A largely helical protein surface poses an awkward chemical problem when it mixes greasy side chains with charged and polar ones. A binder has to cover the nonpolar parts without stripping water from polar groups that it cannot then satisfy. The surface in this case belonged to a bacterial LemA family protein, and the binder was a 94-residue minibinder with two helices joined by a long loop.

Target sequence: MDFLKALKPIHWILGAVAILFLMGWSSYNSFVTQTNAIEGQWKQVEVQYQRRFDLIPNLVESVKGLQAQEQKIFGDIANARTAYTGAKTTDAKVQAANQLESGLGRLIAIFENYPQIKSDQAVLKLMDELSGTENRVSVERRRYNEFVQSYNTATSVLPGKFFASLFGFGSKTYFEAADGSENPPKVQF

Starting binder: RARRLLRALALLLLLFVSLHFFQKKFQAKIQKARRDYPRDPDNIPFRDRDGRYNRRYRRRSRRFRDLYRRLYRDYLRRRRRIIRRFLRRLLRAR

Here is the predicted structure of the unmutated complex.
Amino acid sequence: MDFLKALKPIHWILGAVAILFLMGWSSYNSFVTQTNAIEGQWKQVEVQYQRRFDLIPNLVESVKGLQAQEQKIFGDIANARTAYTGAKTTDAKVQAANQLESGLGRLIAIFENYPQIKSDQAVLKLMDELSGTENRVSVERRRYNEFVQSYNTATSVLPGKFFASLFGFGSKTYFEAADGSENPPKVQF
Amino acid sequence: RARRLLRALALLLLLFVSLHFFQKKFQAKIQKARRDYPRDPDNIPFRDRDGRYNRRYRRRSRRFRDLYRRLYRDYLRRRRRIIRRFLRRLLRAR
């Protein structure tokens, strides 16, 4: 059958357009599925961060009377908590969690320089409770970042980048890592 | 002259289609891996007060991490191979 030889140029153009349409359809469904998977994994992480945020008021109150020059760190932590509570998207909640972890890291570094804080039993208990949540958070954050990495790869590399731009699928925010060893490598092309 | 341009465009479309289906295959493997290693929240305490992980939860977490990293590394390696093969074809068709 010589049907292919009899085809006019317009039939080849229509075939190419049909192929691109099917690829677009497939890409859209894939992006939605991956977004839903990221949000599902966020539910696993959310429980762990709620526990950490519940400890923040007690920690701030325990150290409120110390140094005026450290008030910016307490303000940054309070702002992160407010941003988390007011966040309407998973990306905004991840950004607030990153702000919280940064502020807590700075606060902990300061505590190591104040012997009177290190000997306070209320502070020691709160620090022990924060340490107790860290390992759970670390594992669930890594899983979240792995799904985000898969999604960001799909939306940042051709041919997916073209369809992601067409449909308005943007990159997702990673949880930040203190040393990077617990997070998957970021893809660079 | 126009025939060479049409051939090059067809090769580029073929590459575009090949990369699309290969990426779709990788996403299916990731989704299968997630389904095979579900979270087990009801039976695994995360950490006792001395800072030690529950051994069962740690083992499950490590299995998924290792599987995901293998799949992702293999995906990137194979993607690069596909692109290299296409570039060799394109250079020969010149």
């Amino acid at each position: 059958m010589d049907f292919l030889k009899a085809l006019k140029p317009i039939h080849w153009i229509l075939g190419a357009v049909a192929i691109l349409f099917l690829m677009g359809w497939s890409s859209y469904n894939s992006f939605v599925t991956q977004t839903n998977a990221i949000e599902g994994q966020w539910k696993q992480v959310e429980v762990q961060y709620q526990r950490r945020f519940d400890l923040i008021p007690n920690l701030v109150e325990s150290v409120k009377g110390l140094q005026a020059q450290e008030q910016k760190i307490f303000g940054d932590i309070a702002n992160a908590r407010t941003a988390y509570t007011g966040a309407k998207t998973t990306d905004a909640k991840v950004q607030a969690a990153n702000q919280l972890e940064s502020g807590l890291g700075r606060l902990i570094a300061i505590f190591e320089n104040y012997p009177q804080i290190k000997s306070d039993q209320a502070v020691l208990k709160l620090m022990d409770e924060l340490s107790g949540t860290e390992n759970r958070v670390s594992v669930e954050r890594r899983r979240y970042n792995e799904f985000v990495q898969s999604y960001n790869t799909a939306t940042s590399v051709l041919p997916g980048k073209f369809f992601a731009s067409l449909f308005g699928f943007g990159s997702k925010t990673y949880f930040e890592a203190a040393d990077g060893s617990e997070n998957p490598p970021k893809v660079q092309f | 002259r126009a025939r060479r341009l049409l051939r090059a465009l067809a090769l580029l479309l073929l590459l575009f289609v090949s990369l699309h289906f290969f990426q779709k295959k990788f996403q299916a493997k990731i989704q299968k891996a997630r389904r095979d290693y579900p979270r087990d929240p009801d039976n695994i305490p995360f950490r006792d007060r001395d800072g030690r992980y529950n051994r069962r939860y740690r083992r499950r977490s490590r299995r998924f991490r290792d599987l995901y990293r293998r799949l992702y590394r293999d995906y990137l390696r194979r993607r690069r191979r596909i692109i290299r093969r296409f570039l060799r074809r394109l250079l020969r068709a010149r």

All structures and effects on binding described here were computed predictions, and none was measured. Each variant was built on the best design so far, the incumbent, and compared with it. Substitutions always refer to the binder.

The first variant combined L19Y and Y53I. Leu19, in the binder's first helix, had rested on target Pro159, and loop residue Tyr53 on target Asn135. The pair was flagged as a possible affinity loss in the prediction and was set aside. No reliable binding arrangement emerged, so neither the new contacts nor the responsible substitution could be identified.

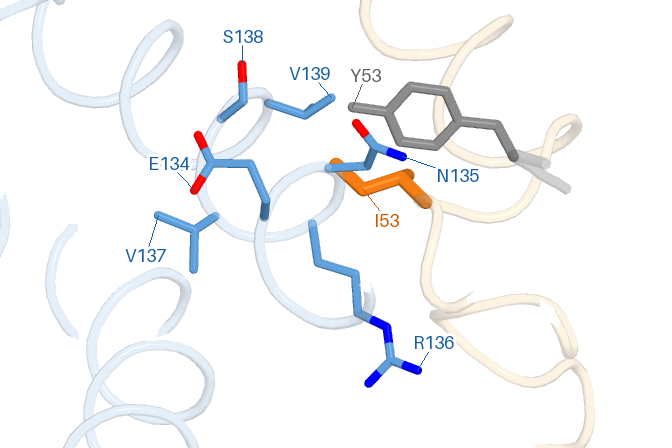
Y53I near target Asn135 and Arg136, with the variant laid onto the earlier pose, the old side chain gray, the new one orange and target residues blue. Throughout, dashed lines are the polar contacts of just the one model drawn; the text goes by what most predictions agree on, which may be fewer bonds.

Y57A and Y72T changed two tyrosines in the second helix. Tyr57 had packed against target Val139 and hydrogen-bonded to Glu140, while Tyr72 had lain against target Gln149 and Val187 and bonded to Thr153. The computed verdict was roughly neutral for binding, and the incumbent stayed. Ala57 had no lasting contact and Thr72 only grazed Gln149, but binder Arg39 gained packing against target Arg143. Either that compensated, or the tyrosines contributed little in this pose.

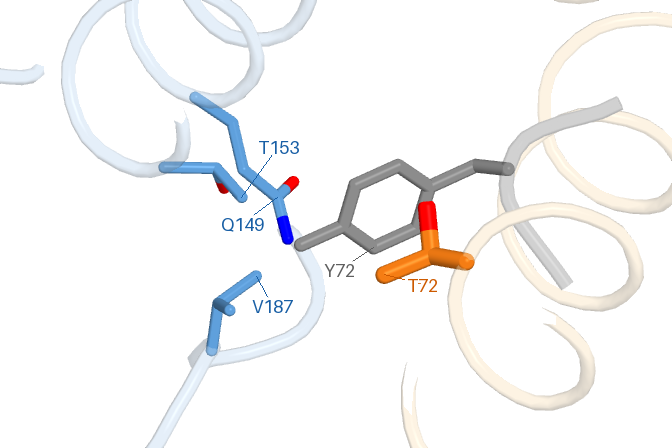
Y72T beside target Gln149, Thr153 and Val187.

Next came Q27L with F46A. Gln27, in the first helix, had touched target Gln34 and hydrogen-bonded to Ser150, and loop residue Phe46 had leaned on target Arg136. Introducing the pair was predicted to leave binding about intact, and it was not adopted. Leu27 kept the Gln34 packing without the hydrogen bond, Ala46 lost touch, and binder Leu13 picked up target Ile19. The lost contacts seemed dispensable at this stage.

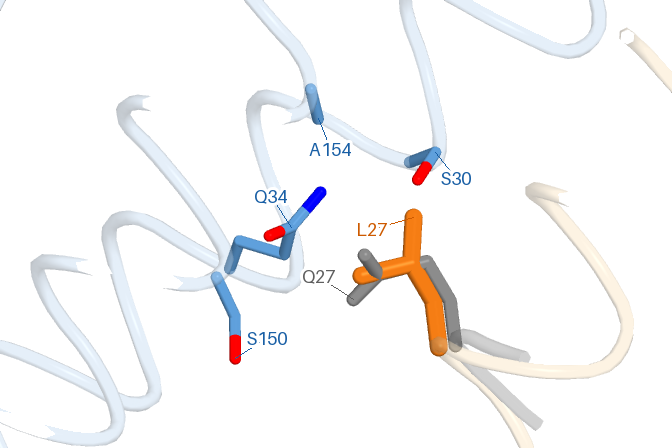
Q27L among target Ser30, Gln34, Ser150 and Ala154.

Y37F and Y75F each removed a hydroxyl group. Tyr37, in the loop, had made no stable contact, and Tyr75, in the second helix, had brushed target Thr153. The prediction flagged an affinity gain, and this variant became the incumbent. Phe37 now packed against target Arg143, while Phe75 remained marginal. Elsewhere, binder Leu13 reached target Ile19 and binder Gln23 bonded to the backbone of target Ala154. A plain ring plausibly lay along arginine more easily with no hydroxyl to keep solvated, although the two substitutions were never separated.

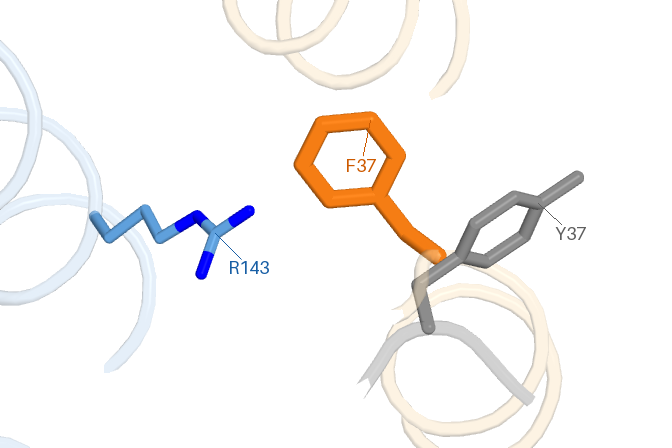
Y37F beside target Arg143.

Q23V and Q27N shortened two glutamines in the first helix. Gln23 had packed on target Ala154 and bonded to its backbone, and Gln27 had engaged target Gln34 and Ser150. The modelled verdict was strongly destabilizing for binding, and the pair was rejected. No dependable pose remained. The shorter side chains may have fallen short of the target, and both valine and asparagine suit a helix less well than glutamine.

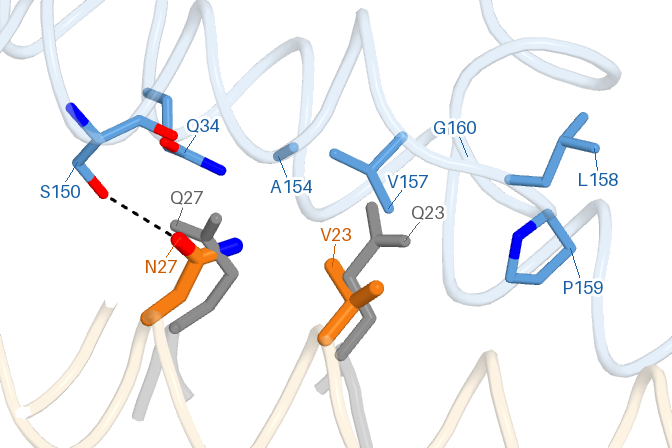
Q23V and Q27N near target Gln34, Ser150, Ala154 and Pro159.

Y57R and Y72V returned to the second helix. In the incumbent, Tyr57 lay against target Arg136 and Val139 and bonded to Glu140, and Tyr72 rested on target Thr153. Introducing these substitutions was expected to lower binding, so the incumbent held. The complex could not be placed with confidence. Since alanine and threonine had been tolerated here, losing the rings was an incomplete explanation, and an added positive charge near the target's arginines may have contributed.

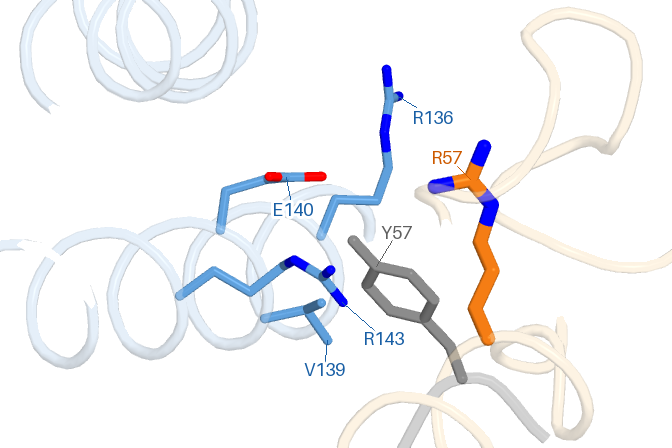
Y57R near target Arg136, Val139, Glu140 and Arg143.

R52L and Y53G altered neighbouring loop positions. Arg52 had no persistent partner, and Tyr53 only skimmed target Arg136. The flag was a predicted affinity gain, and both substitutions were carried forward. Neither new residue held a contact, but the pose shifted. Binder Phe37 gained target Arg142, and binder Phe46 packed on target Met127 while its backbone bonded to Asp128. In exchange, binder Arg39 left target Gln44, and binder Tyr57 left target Arg136 and Glu140. The benefit appeared indirect, perhaps because glycine let the loop adopt a new shape.

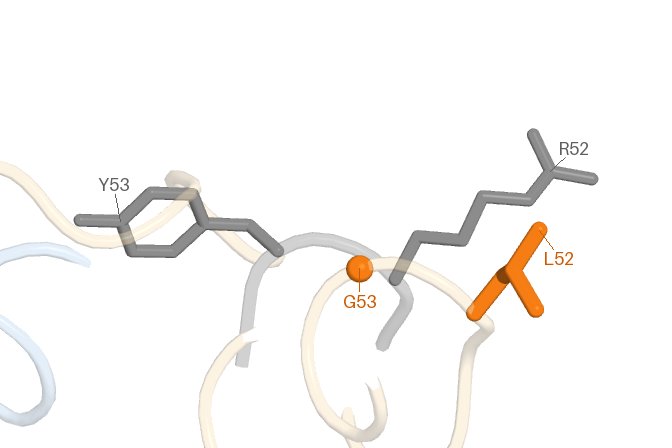
R52L and Y53G, with the old binder laid onto the new pose and no target residue close enough to be drawn.

I44R was then paired with Y72N. The backbone of loop residue Ile44 had bonded to target Ser131. Tyr72 by now packed against target Gln149, Thr153 and Val187 and bonded to the Ser150 backbone. The computed verdict was destabilizing, and the pair was dropped. Arg44 found no steady partner, and Asn72 scarcely reached Gln149 and Ser150. The binder moved, losing the new contacts of Phe37 and Phe46, and fresh ones such as binder Asn43 with target Gln48 apparently did not make up for them.

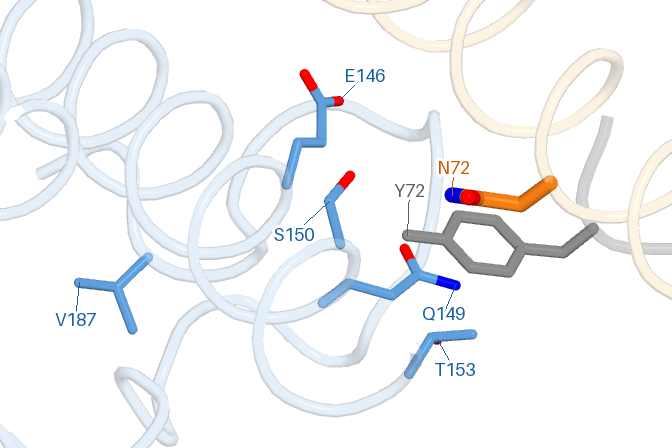
Y72N near target Gln149, Ser150, Thr153 and Val187.

N43S and Y72M changed that same tyrosine along with loop residue Asn43, which had lightly touched target Asp128, Gly132 and Arg136. Introducing them was predicted to lower binding sharply, and neither was kept. Ser43 lost contact and Met72 packed only on Gln149. Binder Phe37 also left target Arg142, and binder Phe75 left target Thr153. Methionine probably could not replace the broad ring and its hydroxyl in this pose, though the loop substitution may have shared the blame.

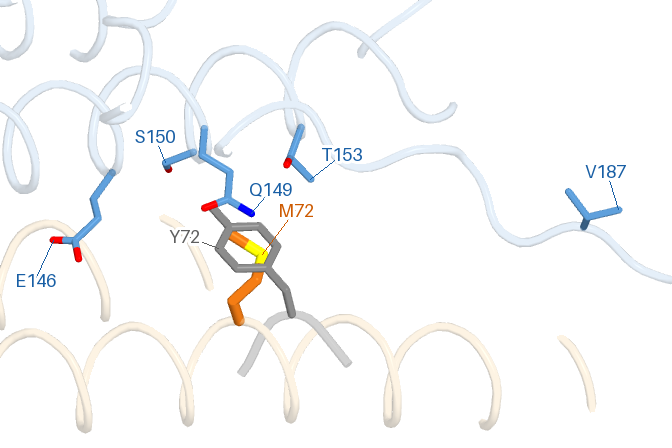
Y72M near target Gln149, Ser150, Thr153 and Val187.

Q27L was tried again, now with P38V. Gln27 had been bonding to both the side chain and the backbone of target Ser150, and loop residue Pro38 had just reached target Val139. The model flagged an affinity loss, leaving the incumbent in place. Leu27 packed on target Gln34, Val38 grazed target Gln44, and the pose shifted, pulling Phe37 off target Arg142 and Phe46 off target Met127. Leucine had been tolerated earlier, so either the Ser150 bonds now mattered more or the loop needed proline's rigidity.

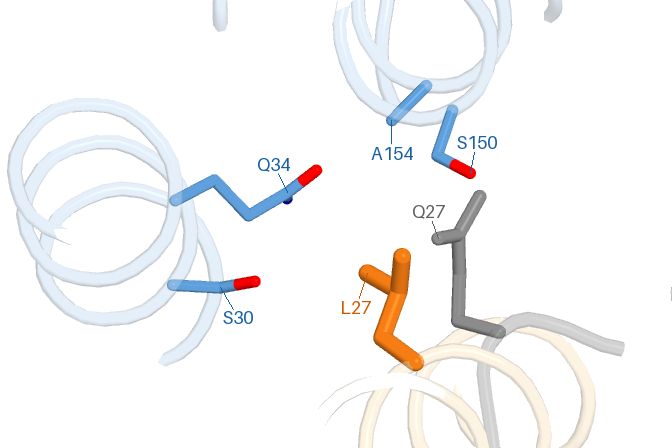
Q27L among target Ser30, Gln34, Ser150 and Ala154.

P45Y and R49F put two aromatic rings into the loop. Pro45 had sat at the edge of target Asp128 and Ser131, and Arg49 had formed a salt bridge with target Glu112. The verdict was destabilizing for predicted binding, and the variant was discarded. Tyr45 made no regular contact, while Phe49 packed on target Leu124. The pose moved, and Phe46 lost Met127 and Asp128. The new hydrophobic contact seemed a poor trade for the charge pair and the loop's earlier placement.

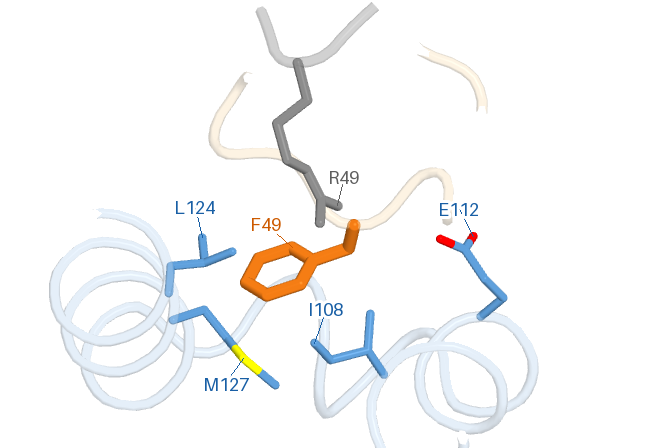
R49F near target Ile108, Glu112, Leu124 and Met127, with the old binder laid onto the new pose.

I44A and P45H replaced the adjacent loop residues that had lain by target Ser131, Ile44 through its backbone bond and Pro45 through a glancing contact. Introducing them was expected to weaken binding, and they were not retained. In a shifted pose, Ala44 brushed target Val47 and His45 had no steady partner. New polar contacts appeared, including a salt bridge from binder Arg65 to target Glu182, but Phe37 and Phe46 again lost contacts. The original pair may have helped shape the loop.

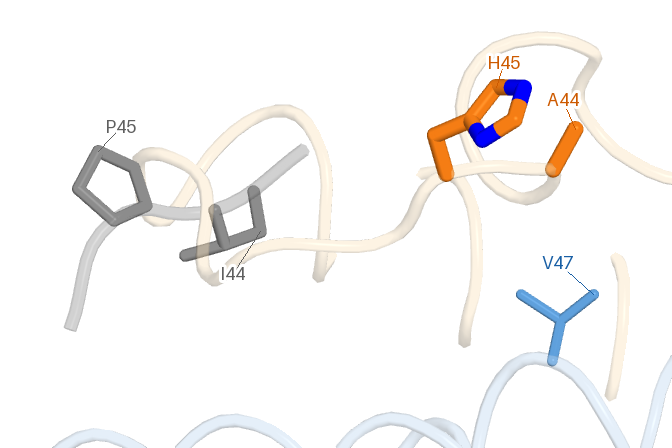
I44A and P45H with target Val47, the old binder laid onto the new pose.

L19E and F37Q made two nonpolar positions polar. Leu19 had skirted target Leu158 and Pro159, and Phe37 had packed across target Val139, Arg142 and Arg143. The pair drew a flag for predicted affinity loss and was left behind. Glu19 stayed marginal, and Gln37 made only a hydrogen bond to Arg142. Binder Gln23 gained contacts around target Pro159, but the salt bridge from binder Arg49 to target Glu112 disappeared. An exposed hydrogen bond, competing with water, was probably worth less than a ring covering the patch.

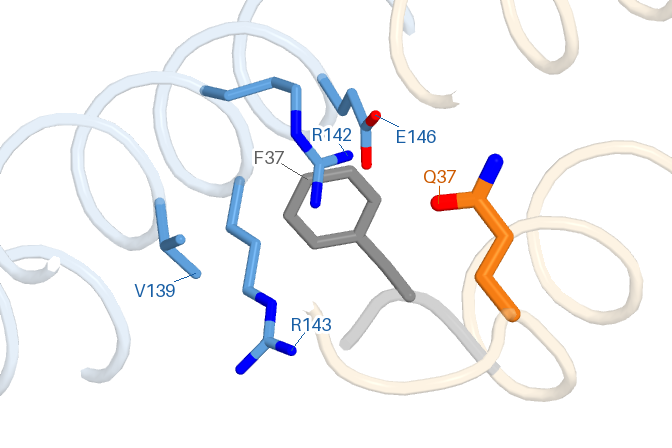
F37Q beside target Val139, Arg142, Arg143 and Glu146.

R49Q came with L76M. Arg49 had paired with target Glu112, and Leu76, in the second helix, had packed on target Val187. The modelled verdict was destabilizing, so the incumbent remained. Gln49 only skimmed target Gly132, and Met76 target Thr153. The pose shifted, parting binder Phe16, Phe37 and Phe46 from target Met23, Arg142 and Met127, respectively. This second removal of Arg49 suggested, without isolating the effect, that its charge helped locate the loop.

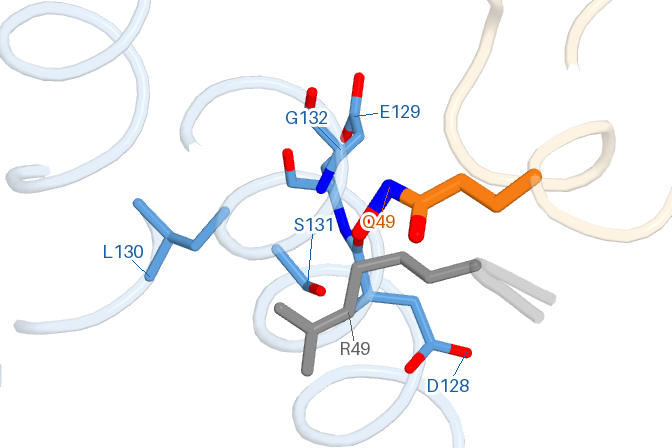
R49Q near target Asp128, Ser131 and Gly132, with the old binder laid onto the new pose.

Y57T and R65D both fell in the second helix. Tyr57 had packed on target Val139 and bonded to the Asn135 backbone, and Arg65 had rested against target Ser181. Introducing the pair was predicted to reduce binding greatly, and it was rejected. Thr57 barely reached target Arg142, Asp65 had no stable contact, and binder Phe37, Arg49 and Tyr72 each lost a partner. Aspartate may have been unwelcome near target Glu182, and both new residues are relatively poor helix formers.

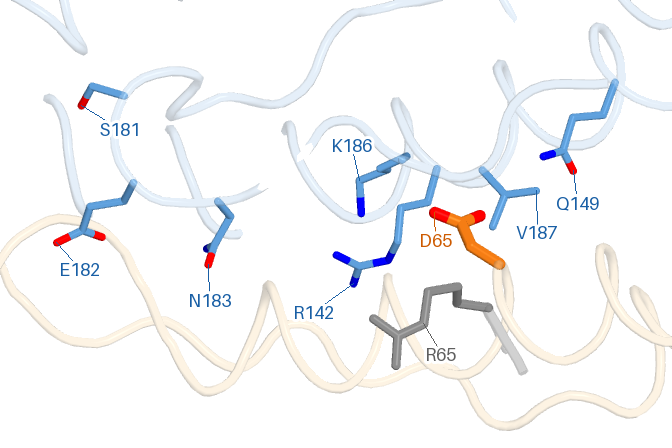
R65D near target Arg142, Ser181, Glu182 and Val187.

Q23M and S61Y changed one position in each helix. Gln23 had only fringed target Thr153, Ala154 and Val157, and the backbone of Ser61 had bonded to target Arg142. The prediction flagged a large affinity gain, and the variant became the incumbent. Met23 packed on Thr153 and Ala154, Tyr61 lay against Arg142, and binder Phe64 gained target Glu146. Methionine, unlike the valine tried earlier, offered nonpolar surface with length and flexibility, and tyrosine offered arginine an aromatic face. Either or both could have supplied the gain.

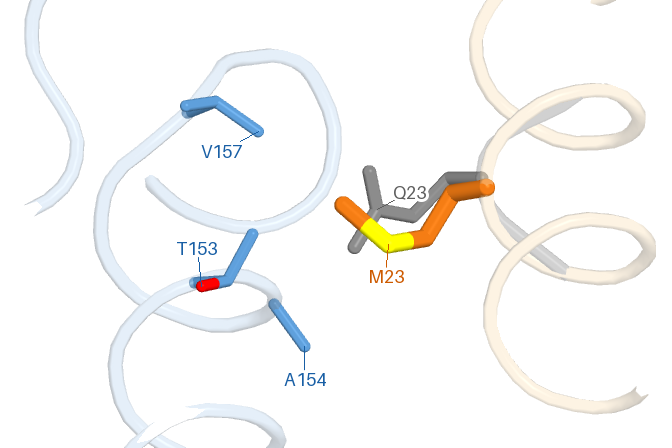
Q23M beside target Thr153, Ala154 and Val157.

F64H and L87E changed two residues of the second helix. Phe64 had packed on target Glu146, and Leu87 had no consistent contact. The computed verdict was about neutral, and the incumbent stood. His64 kept the packing and added a hydrogen bond to Glu146, while Glu87 remained uninvolved. Binder Pro41 and Asp42 lost their contacts with target Asn135, so small gains and losses may have cancelled.

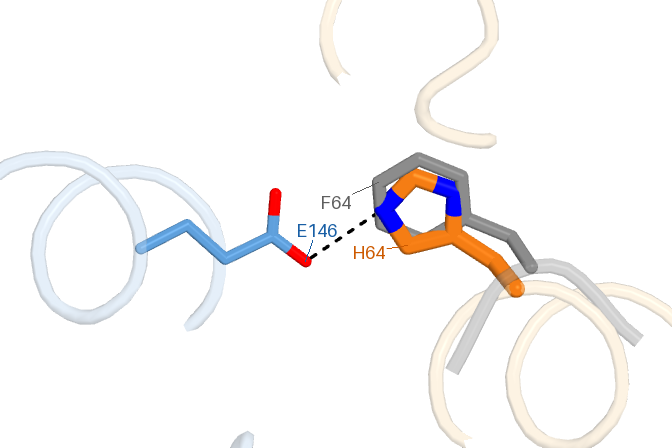
F64H beside target Glu146.

The best design overall carried Q23M, Y37F, R52L, Y53G, S61Y and Y75F. It was predicted to bind far better than the starting design, with a confidently modelled interface.

Final binder: RARRLLRALALLLLLFVSLHFFMKKFQAKIQKARRDFPRDPDNIPFRDRDGLGNRRYRRRYRRFRDLYRRLYRDFLRRRRRIIRRFLRRLLRAR

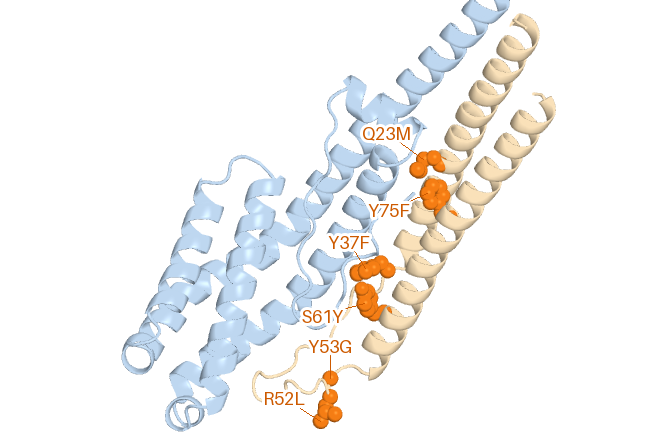
The final complex, with the target pale blue, the binder pale orange and side chains that differ from the start shown as orange spheres.

Taken together, the predictions favored aromatic cover for the target's Val139, Arg142, Arg143 and Glu146, supplied by binder Phe37, Tyr57, Tyr61, Phe64 and Tyr68, with histidine also tolerated at 64. They favored a long nonpolar side chain at binder position 23 against target Thr153 and Ala154 and, once the pose had shifted, tyrosine at 72 against target Gln149, Ser150 and Thr153. In the loop they favored Phe46 on target Met127, Arg49 paired with target Glu112, and the combination of Leu52 and Gly53 away from the surface. Binder Leu13, Phe16 and His20 covered the target's greasy helix from Ala16 to Met23, though these positions were never varied.

Because substitutions always came in pairs, these preferences remained inferences. The predictions argued against shortening positions 23 and 27 together, making 37 polar, removing the charge at 49, replacing the loop prolines, or combining threonine at 57 with aspartate at 65. Above all, they disfavored changes that pulled Phe37 away from target Arg142 or Phe46 away from target Met127, even when new hydrogen bonds appeared elsewhere.